Designing an antibody against a nucleotidyl transferase domain protein

A glutamine on one of the target's helices sits where the antibody's heavy and light chains meet, with rings from the first resting against it and hydrogen bonds arriving from the second. It belongs to the polymerase nucleotidyl transferase domain-containing protein of Caldiarchaeum subterraneum. All structures and binding outcomes here come from computation, and none has been measured.

Target sequence: MREARRRREIFQNLQHYLQKIKEAVKQLDNEARLYLFGSAARGDHIYASDVDILIVTKLHPAHVIAYLRELGFDEPFEFHVAWGERAEMYLKSADKIVEL

Starting antibody Fv: VH: EVQLVESGAEVKKPGASVKVSCKASGYNFSVQHMHWVRQAPGQRLEWMGWIYPLAGIIKYSQKFQDRVTITRDTSASTAYMELSSLRSEDTAIYYCARAGTFKFGPDTSPLFGYFEYWGQGTLVTVSS VL: QSALTQPASVSGSPGQSITISCTGTSSDIGSNGYVSWFQQHPGKAPKLMLYDVSKRPSGVSSRFSGSKSGNTASLTISGLQAEDEADYYCSSKASNNLYVFGGGTKLTVL

Co-folded model of the target and the binder:
């Protein structure tokens, strides 16, 4: 019951939580760039969907993800942390991408 | 409950270095920013820098970046601030401070930018 | 390093209201909501009284309120009491992730 309510709250206010994620990541790396992709970027997501976020930063992926999880950004958020060529591969392969 | 306990007062001569410790308890030290702030007698608070302990990510204020070194020991839940080439104007109380706890939810409050928890302060006196 | 501007001192009588201003630039106050206020009694660490301009931590009296207009934040203390006599500091997180404090205001309760 509490998890279903939390998930509904997140999807109903998605832009608010995306801005909080951006604020959190920018605290660690002010030069980081964040992108929404996958079903949420296409506008065809449902409450069971993941919210896929690309974070372009030189910081170690595990540290960024642990930081965000500690702030409460766990499910439904899926974080993909990359830099350089790997980040470019995400950007090129995505069907739809929206910079946050 | 969150507690920050700093090392004891120090007396130093000009040109020396001082290293102040801040032992944290009551929360997960590794995943919260720790800040250092100083206050000379009768003067304003001055922000010196922060560390994010898990990754060792550090930001220094421009004023102190040439003389301050912030480190941590995550296994001891302890942050350190070392100030080198001490001068008489470095006589001050040195505080460690942690930001307030973010409350996940619809609240529009900022994640950071305020210091809810403070150490008791460490007096460093620099005199010849 | 930039600093926020506060009056050096203010005074009031018990029961009165007083306001302390904190003025910065658009990059440290005007464009964000990271303004905080601290009370500091002699020999003590600062105590957070307000954050996010106007929000009170648990345990802080509703006599303490805050506001912001343009590049100026304000702390208002109503129903002034003797224990309110202290130094008061504002702070902000500047837009470049740097932290700044005001010069402090000495409140005297007469």
């Amino acid at each position: 019951m509490r998890e279903a309510r939390r998930r509904r709250e997140i999807f109903q206010n998605l832009q608010h939580y995306l801005q909080k994620i951006k604020e959190a990541v920018k605290q660690l790396d002010n030069e980081a760039r964040l992108y929404l992709f996958g079903s949420a970027a296409r506008g065809d997501h449902i409450y069971a969907s993941d919210v896929d976020i690309l974070i372009v930063t030189k910081l170690h992926p595990a540290h960024v993800i642990a930081y965000l999880r500690e702030l409460g950004f766990d499910e439904p958020f899926e974080f993909h942390v990359a830099w350089g060529e790997r980040a470019e591969m995400y950007l090129k392969s995505a069907d739809k991408i929206v910079e946050l | 409950e969150v507690q920050l306990v700093e090392s004891g007062a120090e007396v130093k001569k000009p040109g020396a270095s001082v290293k102040v410790s801040c032992k944290a308890s009551g929360y997960n030290f590794s995943v919260q920013h720790m800040h250092w702030v100083r206050q000379a007698p009768g003067q304003r608070l001055e922000w010196m820098g922060w560390i994010y302990p898990l990754a060792g990510i550090i930001k220094y204020s421009q004023k102190f970046q040439d003389r301050v070194t912030i480190t941590r020991d995550t296994s001891a839940s302890t942050a350190y601030m070392e100030l080198s080439s001490l001068r008489s104007e470095d006589t001050a109380i040195y505080y460690c401070a942690r930001a307030g706890t973010f409350k996940f939810g619809p609240d529009t409050s900022p994640l950071f930018g305020y210091f809810e928890y403070w150490g008791q302060g460490t007096l460093v006196t620099v005199s010849s | 390093q930039s600093a926020l501007t506060q009056p050096a001192s203010v005074s009031g009588s018990p029961g009165q209201s007083i306001t302390i201003s904190c003025t910065g630039t658009s990059s440290d106050i005007g464009s964000n909501g990271y303004v905080s206020w601290f009370q500091q009694h002699p020999g003590k660490a600062p105590k957070l009284m307000l954050y996010d301009v106007s929000k009170r931590p648990s345990g802080v009296s509703s006599r303490f309120s805050g506001s912001k207009s343009g590049n100026t934040a304000s702390l208002t203390i109503s129903g002034l009491q003797a224990e309110d006599e202290a130094d008061y500091y504002c702070s902000s997180k500047a837009s470049n992730n740097l932290y700044v404090f005001g010069g402090g205001t000495k409140l005297t309760v007469l």

Antibody residues carry H: for the heavy chain or L: for the light chain, and target residues have no prefix. Numbering runs sequentially along each chain.

The glutamine is Gln27, which touches H:His33 and H:Phe112 and hydrogen bonds with L:Lys93 and L:Tyr99. CDR-H3 reaches across Lys20 toward Tyr17 and Phe73, CDR-H2 covers His63 and Tyr67, and CDR-H1 meets Glu70. Each design is built from and compared with the best so far, called the incumbent.

What does H:P106N + L:K93L do? Prediction: a large loss, with no reliable pose. In the incumbent, H:Pro106 of CDR-H3 only grazes Glu9, His16 and Tyr17, while L:Lys93 of CDR-L3 bonds to Gln27. A leucine side chain cannot make that bond, and removing proline may loosen the loop. Either could be responsible.

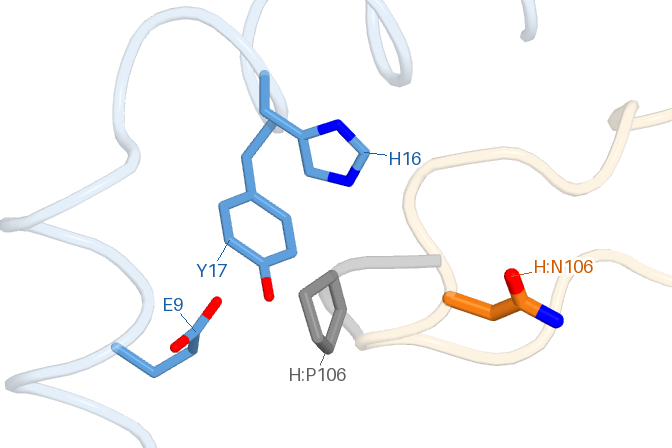
H:P106N is laid onto the incumbent's pose, with the old side chain gray, the new one orange, and target residues Glu9, His16 and Tyr17 blue. Throughout, dashed lines are the polar contacts of just the one model drawn; some don't hold up in repeat predictions, and the text doesn't count them.

How does H:P106N + H:D107N + H:F112Q fare? Prediction: the modelled interface deteriorates sharply, and the antibody cannot be placed with confidence. H:Asp107, like the proline, has only glancing contact, in its case with His16 and Lys20. H:Phe112 lies against Ala24, Gln27 and Tyr67, where glutamine would offer less nonpolar surface, though its share of the loss is unknown.

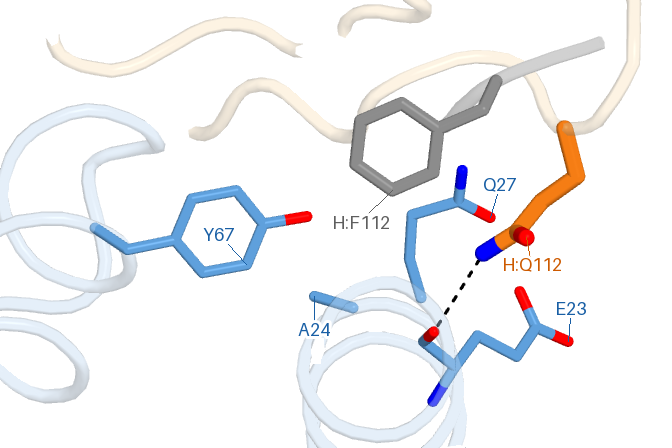
H:F112Q is shown with Glu23, Ala24, Gln27 and Tyr67.

What happens with H:F104E alone? Prediction: the edit is severely damaging and leaves no convincing pose. The CDR-H3 ring it replaces nestles among Arg6, Ile10, Tyr17, Gly72 and Phe73. Despite the arginine, this pocket is largely nonpolar, and burying a carboxylate there probably costs more than any charge pairing returns.

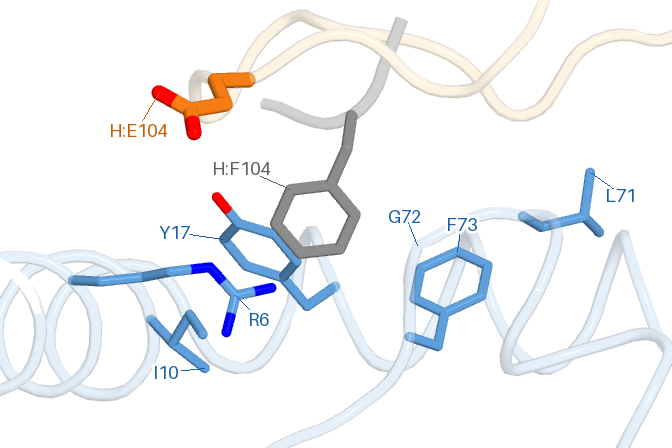
H:F104E is shown among Arg6, Ile10, Tyr17, Gly72 and Phe73.

What about H:F102L, in the same loop? Prediction: a loss. Phenylalanine touches Lys20, Leu71 and Phe73, whereas leucine reaches only Phe73. Backbone hydrogen bonds also vanish, from H:Gly105 to His16 and from H:Thr108 and H:Ser109 to Lys20, suggesting that the ring helps position the rest of the loop.

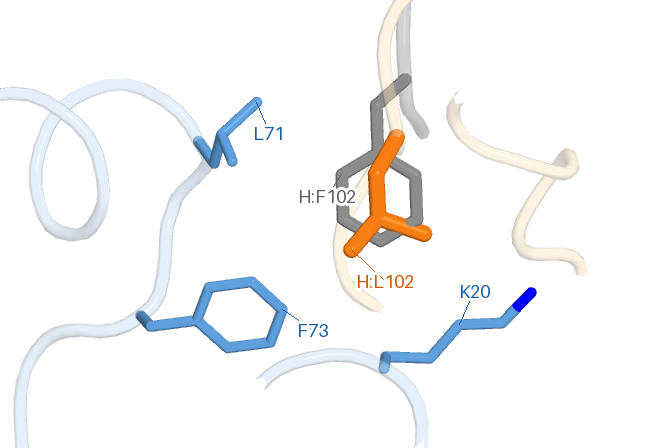
H:F102L appears beside Lys20, Leu71 and Phe73.

Where does H:F104Q + H:S109T + H:F112L lead? Prediction: a large loss, without a dependable pose. Glutamine brings a polar amide to the Tyr17 and Phe73 pocket, and leucine replaces the ring over Ala24. H:Ser109 bonds to Lys20 through its backbone, which threonine could in principle preserve. The ring replacements are the likelier causes, but neither is isolated.

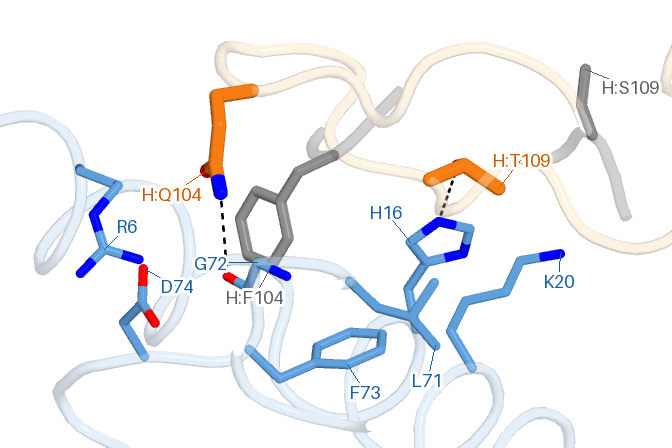
H:F104Q and H:S109T are shown with Arg6, His16, Lys20 and Phe73.

How does L:Y34H affect the interface? Prediction: it is tolerated, with no real change, and the incumbent stays. This CDR-L1 tyrosine hydrogen bonds to Glu23, while histidine makes no lasting target contact. The bond appears dispensable, perhaps because water serves the glutamate equally well.

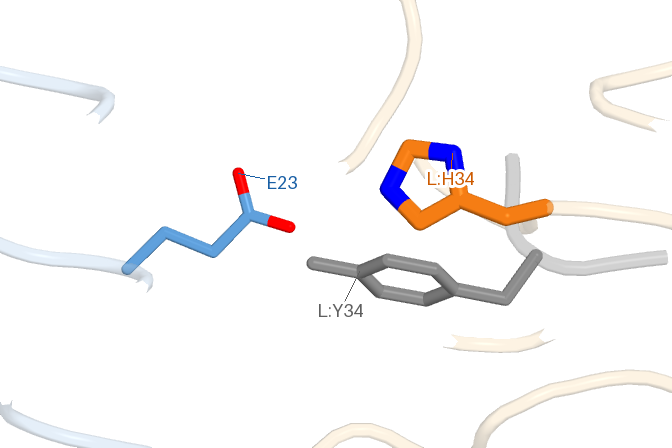
L:Y34H is shown near Glu23.

And L:Y34N at the same position? Prediction: a gain, making this design the incumbent. Asparagine also gives up the Glu23 bond without finding a steady partner, and the H:Thr108 backbone bond to Lys20 disappears too. The contacts do not explain why asparagine does better than tyrosine or histidine.

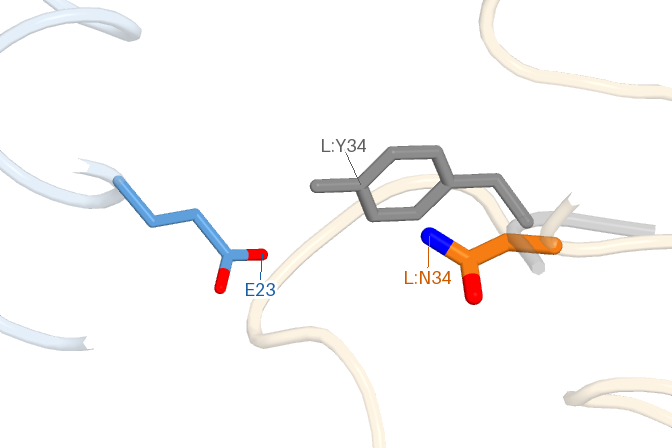
L:Y34N is shown near Glu23.

With L:Y34N carried forward, what does H:F102L + H:F104K + H:F112D do? Prediction: the modelled interface deteriorates badly, and no trustworthy pose emerges. In this incumbent H:Phe102 touches Leu71, H:Phe104 fills its pocket, and H:Phe112 covers Glu23, Ala24 and Gln27. Lysine would sit near the like-charged Arg6, and aspartate near Glu23, so repulsion may compound the lost packing.

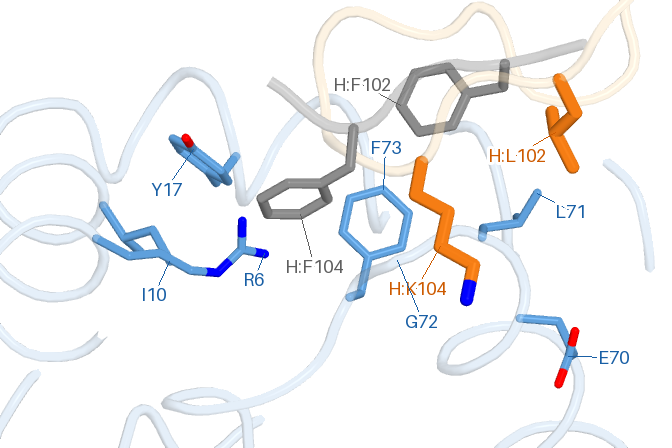
H:F104K and H:F102L appear with Arg6, Ile10, Tyr17, Leu71 and Phe73.

What comes of L:N97Y in CDR-L3? Prediction: essentially no change, so the edit is not kept. Asparagine's hydrogen bond to the Lys26 backbone gives way to tyrosine lying against Lys26 and Asn30, and H:Phe102 regains Phe73. The new packing seems to roughly repay the lost bond.

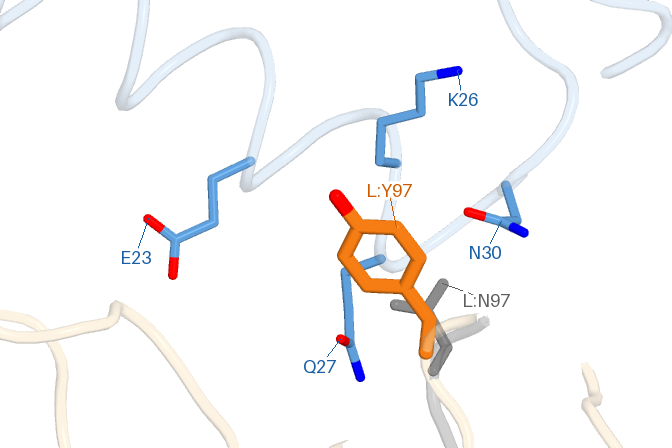
L:N97Y is shown with Glu23, Lys26, Gln27 and Asn30.

What is the effect of H:G105L? Prediction: it is expected to weaken binding greatly. Leucine reaches Arg6 and Glu9, but the glycine's backbone bond to His16 goes, as do the H:Phe104 contact with Gly72 and the H:Leu111 backbone bond to Glu23. Contacts gained elsewhere with His63, Ala66 and Phe73 do not compensate. Glycine may allow a loop shape that leucine disfavors.

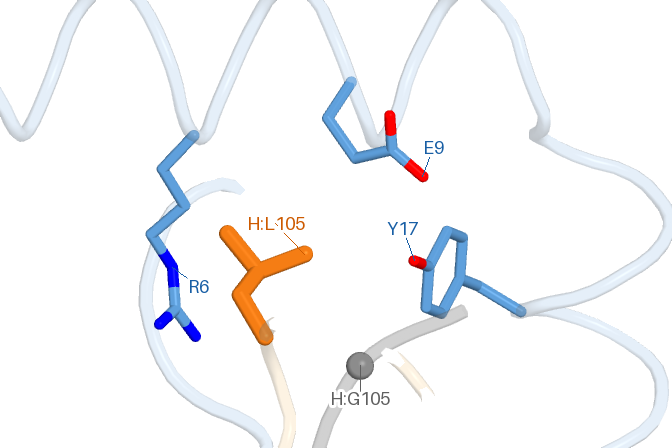
H:G105L appears beside Arg6, Glu9 and Tyr17.

How does H:H33S + H:T108Y + L:N97L turn out? Prediction: a large loss, with the antibody docked differently. H:Ser33 bonds to Glu70, where histidine lay against Gln27 and Tyr67. H:Tyr108 meets Pro61 and Ala62, where threonine skimmed His16 and Lys20. L:Leu97 touches Leu71, and the Lys26 bond is gone. These new partners reflect the changed pose and say little about each edit's fit at the original site.

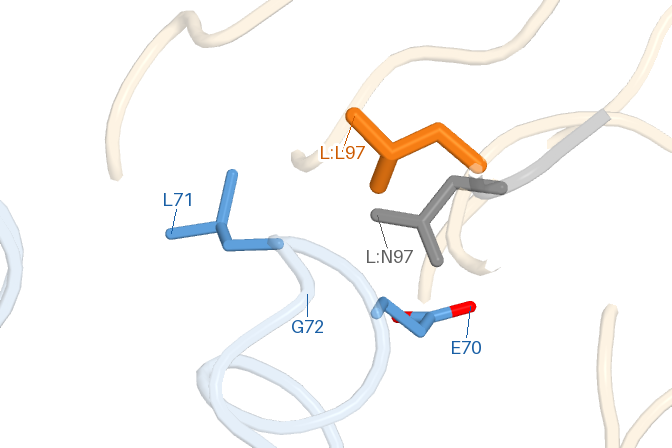
L:N97L is shown near Glu70, Leu71 and Gly72, with the incumbent laid onto this design's pose.

What follows from H:T108D + H:F112H? Prediction: the pair is strongly damaging. H:Asp108 turns a faint contact into a hydrogen bond with His16 and a salt bridge with Lys20. However, H:His112 keeps Gln27 while losing Glu23 and Ala24, H:Trp50 leaves Gln27, and the backbone bonds of H:Gly105 and H:Leu111 break. An attractive charge pair apparently cannot offset the wider disruption.

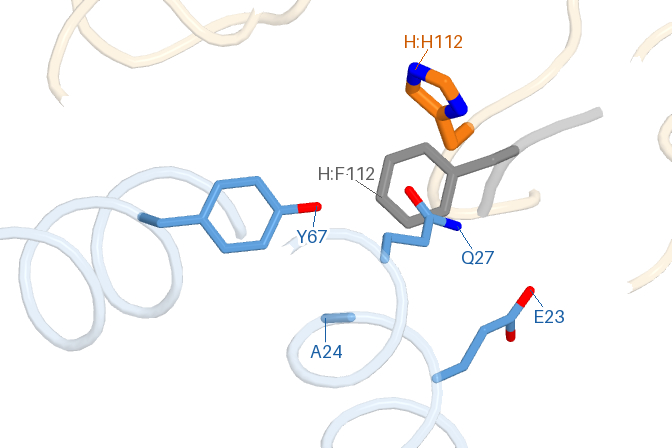
H:F112H is shown with Glu23, Ala24, Gln27 and Tyr67.

What does H:L111I change? Prediction: it is tolerated but brings no clear gain, and the incumbent stands. Like leucine, isoleucine rests on Lys20, Glu23 and Ala24 and bonds to Glu23 through its backbone. H:Phe112 adds a backbone bond to Glu23. This spot seems to accept different branching at the same size.

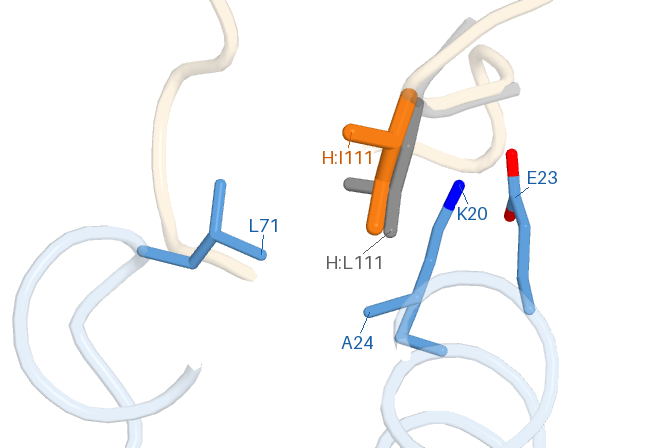
H:L111I appears with Lys20, Glu23, Ala24 and Leu71.

How about H:N28S + H:L111Y + H:F112M? Prediction: a large loss, with the pose left uncertain. H:Asn28 in CDR-H1 merely brushes Glu70, while H:Leu111 and H:Phe112 together cover the helix from Lys20 to Gln27. Tyrosine may crowd that surface, and flexible methionine may replace a flat ring poorly, but the effects cannot be separated.

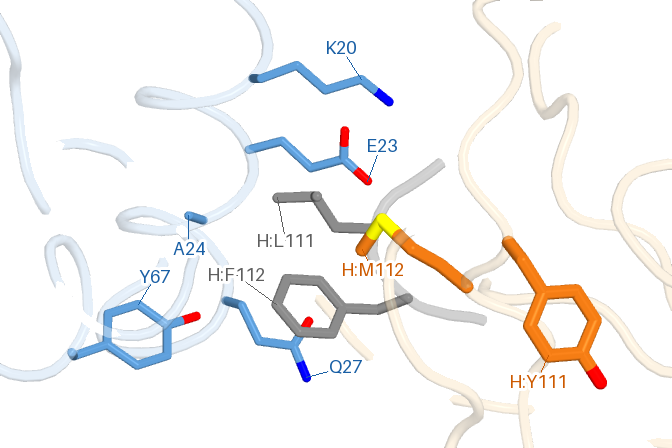
H:L111Y and H:F112M are laid onto the incumbent's pose beside Lys20, Glu23, Ala24, Gln27 and Tyr67.

What results from H:L111V + L:Y99Q? Prediction: the modelled interface deteriorates steeply. The shorter valine retains only Ala24, and L:Gln99 does not reproduce the tyrosine's bond to Gln27. H:His33 and L:Lys93 lose Gln27 as well, and H:Phe112 loses Glu23, although H:Phe102 picks up Phe73. The contacts around Gln27 may depend on one another.

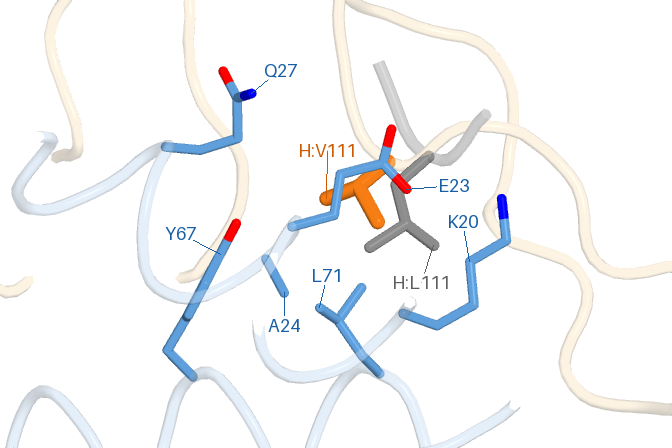
H:L111V is shown with Lys20, Glu23, Ala24 and Gln27.

What does H:H33L + H:F104M + L:K93R do? Prediction: the combination is advantageous and becomes the incumbent. H:Leu33 keeps histidine's contacts with Gln27 and Tyr67. H:Met104 holds Ile10, Tyr17, Gly72 and Phe73, trading Arg6 for Phe77. Unlike glutamate, glutamine and lysine, methionine is nonpolar, which may be why the pocket accepts it. L:Arg93 preserves the Gln27 bond, and its broad guanidinium group adds a salt bridge to Glu23.

Elsewhere, H:Gln32 settles against Glu70, and H:Tyr52 touches His63 and bonds to its backbone. The backbone bonds from H:Gly105 to His16 and from H:Leu111 to Glu23 are lost, so neither appears essential. No single edit can take the credit.

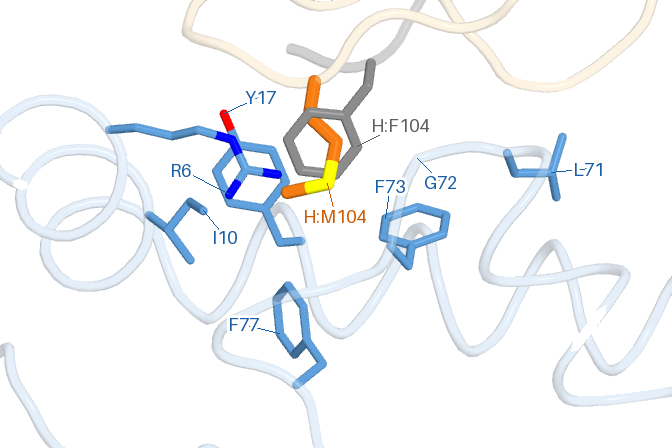
H:F104M is shown among Arg6, Ile10, Tyr17, Phe73 and Phe77.

On that background, how does H:V31K + H:Q32Y fare? Prediction: a large loss, and no credible pose. Both original CDR-H1 residues lie against Glu70, and H:Gln32 also hydrogen bonds to it. Lysine looks like a natural partner for glutamate, but the larger side chains may not fit together. Without a pose, the cause stays open.

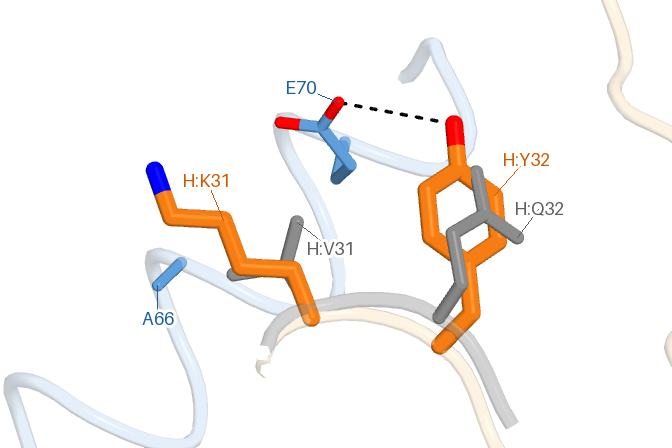
H:V31K and H:Q32Y appear beside Ala66 and Glu70.

What happens with H:Q32R + H:T101Q? Prediction: the pair is expected to strengthen binding, and both edits are kept. H:Arg32 stays against Glu70 but lacks glutamine's hydrogen bond. In CDR-H3, H:Gln101 bonds to the Glu70 backbone, where threonine had no steady contact. Glutamine's longer reach and arginine's positive charge could each help, though no salt bridge to Glu70 appears.

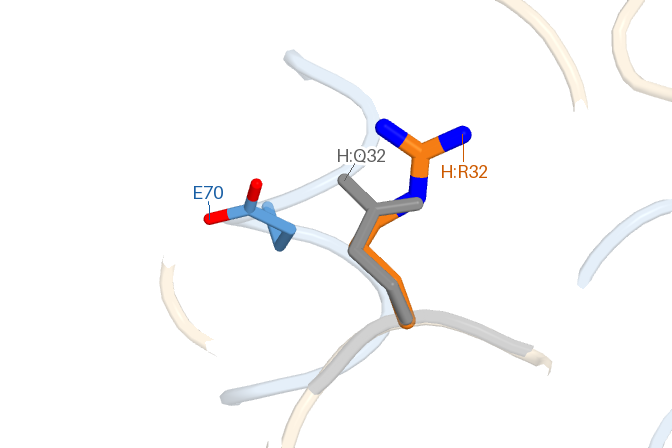
H:Q32R is shown with Glu70.

That design is the best overall, carrying H:Q32R + H:H33L + H:T101Q + H:F104M + L:Y34N + L:K93R. It represents a large predicted gain over the start, and its interface is modelled with confidence.

Final sequence: VH: EVQLVESGAEVKKPGASVKVSCKASGYNFSVRLMHWVRQAPGQRLEWMGWIYPLAGIIKYSQKFQDRVTITRDTSASTAYMELSSLRSEDTAIYYCARAGQFKMGPDTSPLFGYFEYWGQGTLVTVSS VL: QSALTQPASVSGSPGQSITISCTGTSSDIGSNGNVSWFQQHPGKAPKLMLYDVSKRPSGVSSRFSGSKSGNTASLTISGLQAEDEADYYCSSRASNNLYVFGGGTKLTVL

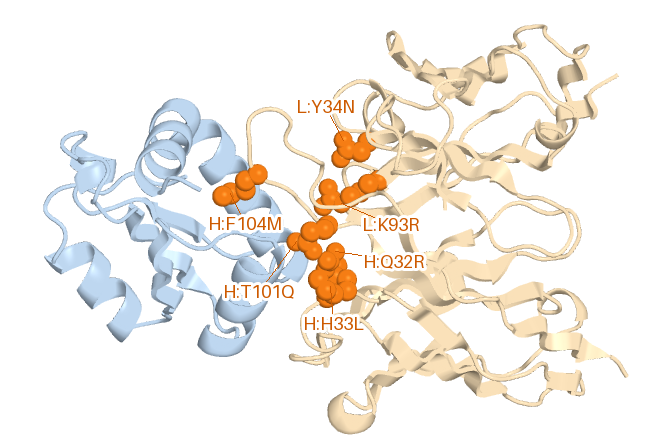
The final complex has the target in pale blue and the antibody in pale orange, with side chains that differ from the start as orange spheres.

The predictions favor a hydrophobic CDR-H3 spread over the target's helices. H:104 suits a large nonpolar side chain, phenylalanine or methionine, against Tyr17 and Phe73. H:102 does better with phenylalanine than leucine, and H:111 takes leucine or isoleucine over Lys20, Glu23 and Ala24. Phenylalanine is the safest choice at H:112: every design replacing it suffers a large predicted loss, although each also carries other edits.

Around Gln27, the favored arrangement combines packing from H:Leu33 and H:Trp50 with a hydrogen bond from L:Arg93, which also pairs with Glu23. H:Tyr52 covers Leu28, His63 and Tyr67, though no edit tests it. Glu70 is met by H:Val31, positively charged H:Arg32 and polar H:Gln101. At the edge, L:34 favors asparagine for reasons the contacts leave unclear, and L:97 accepts asparagine or tyrosine.

The predictions argue against charged or polar side chains at H:104, against bulk in place of H:Gly105, and, less directly, against disturbing H:Pro106 or removing the light chain's hydrogen bonding groups around Gln27. They favor new polar contacts when the hydrophobic packing stays in place.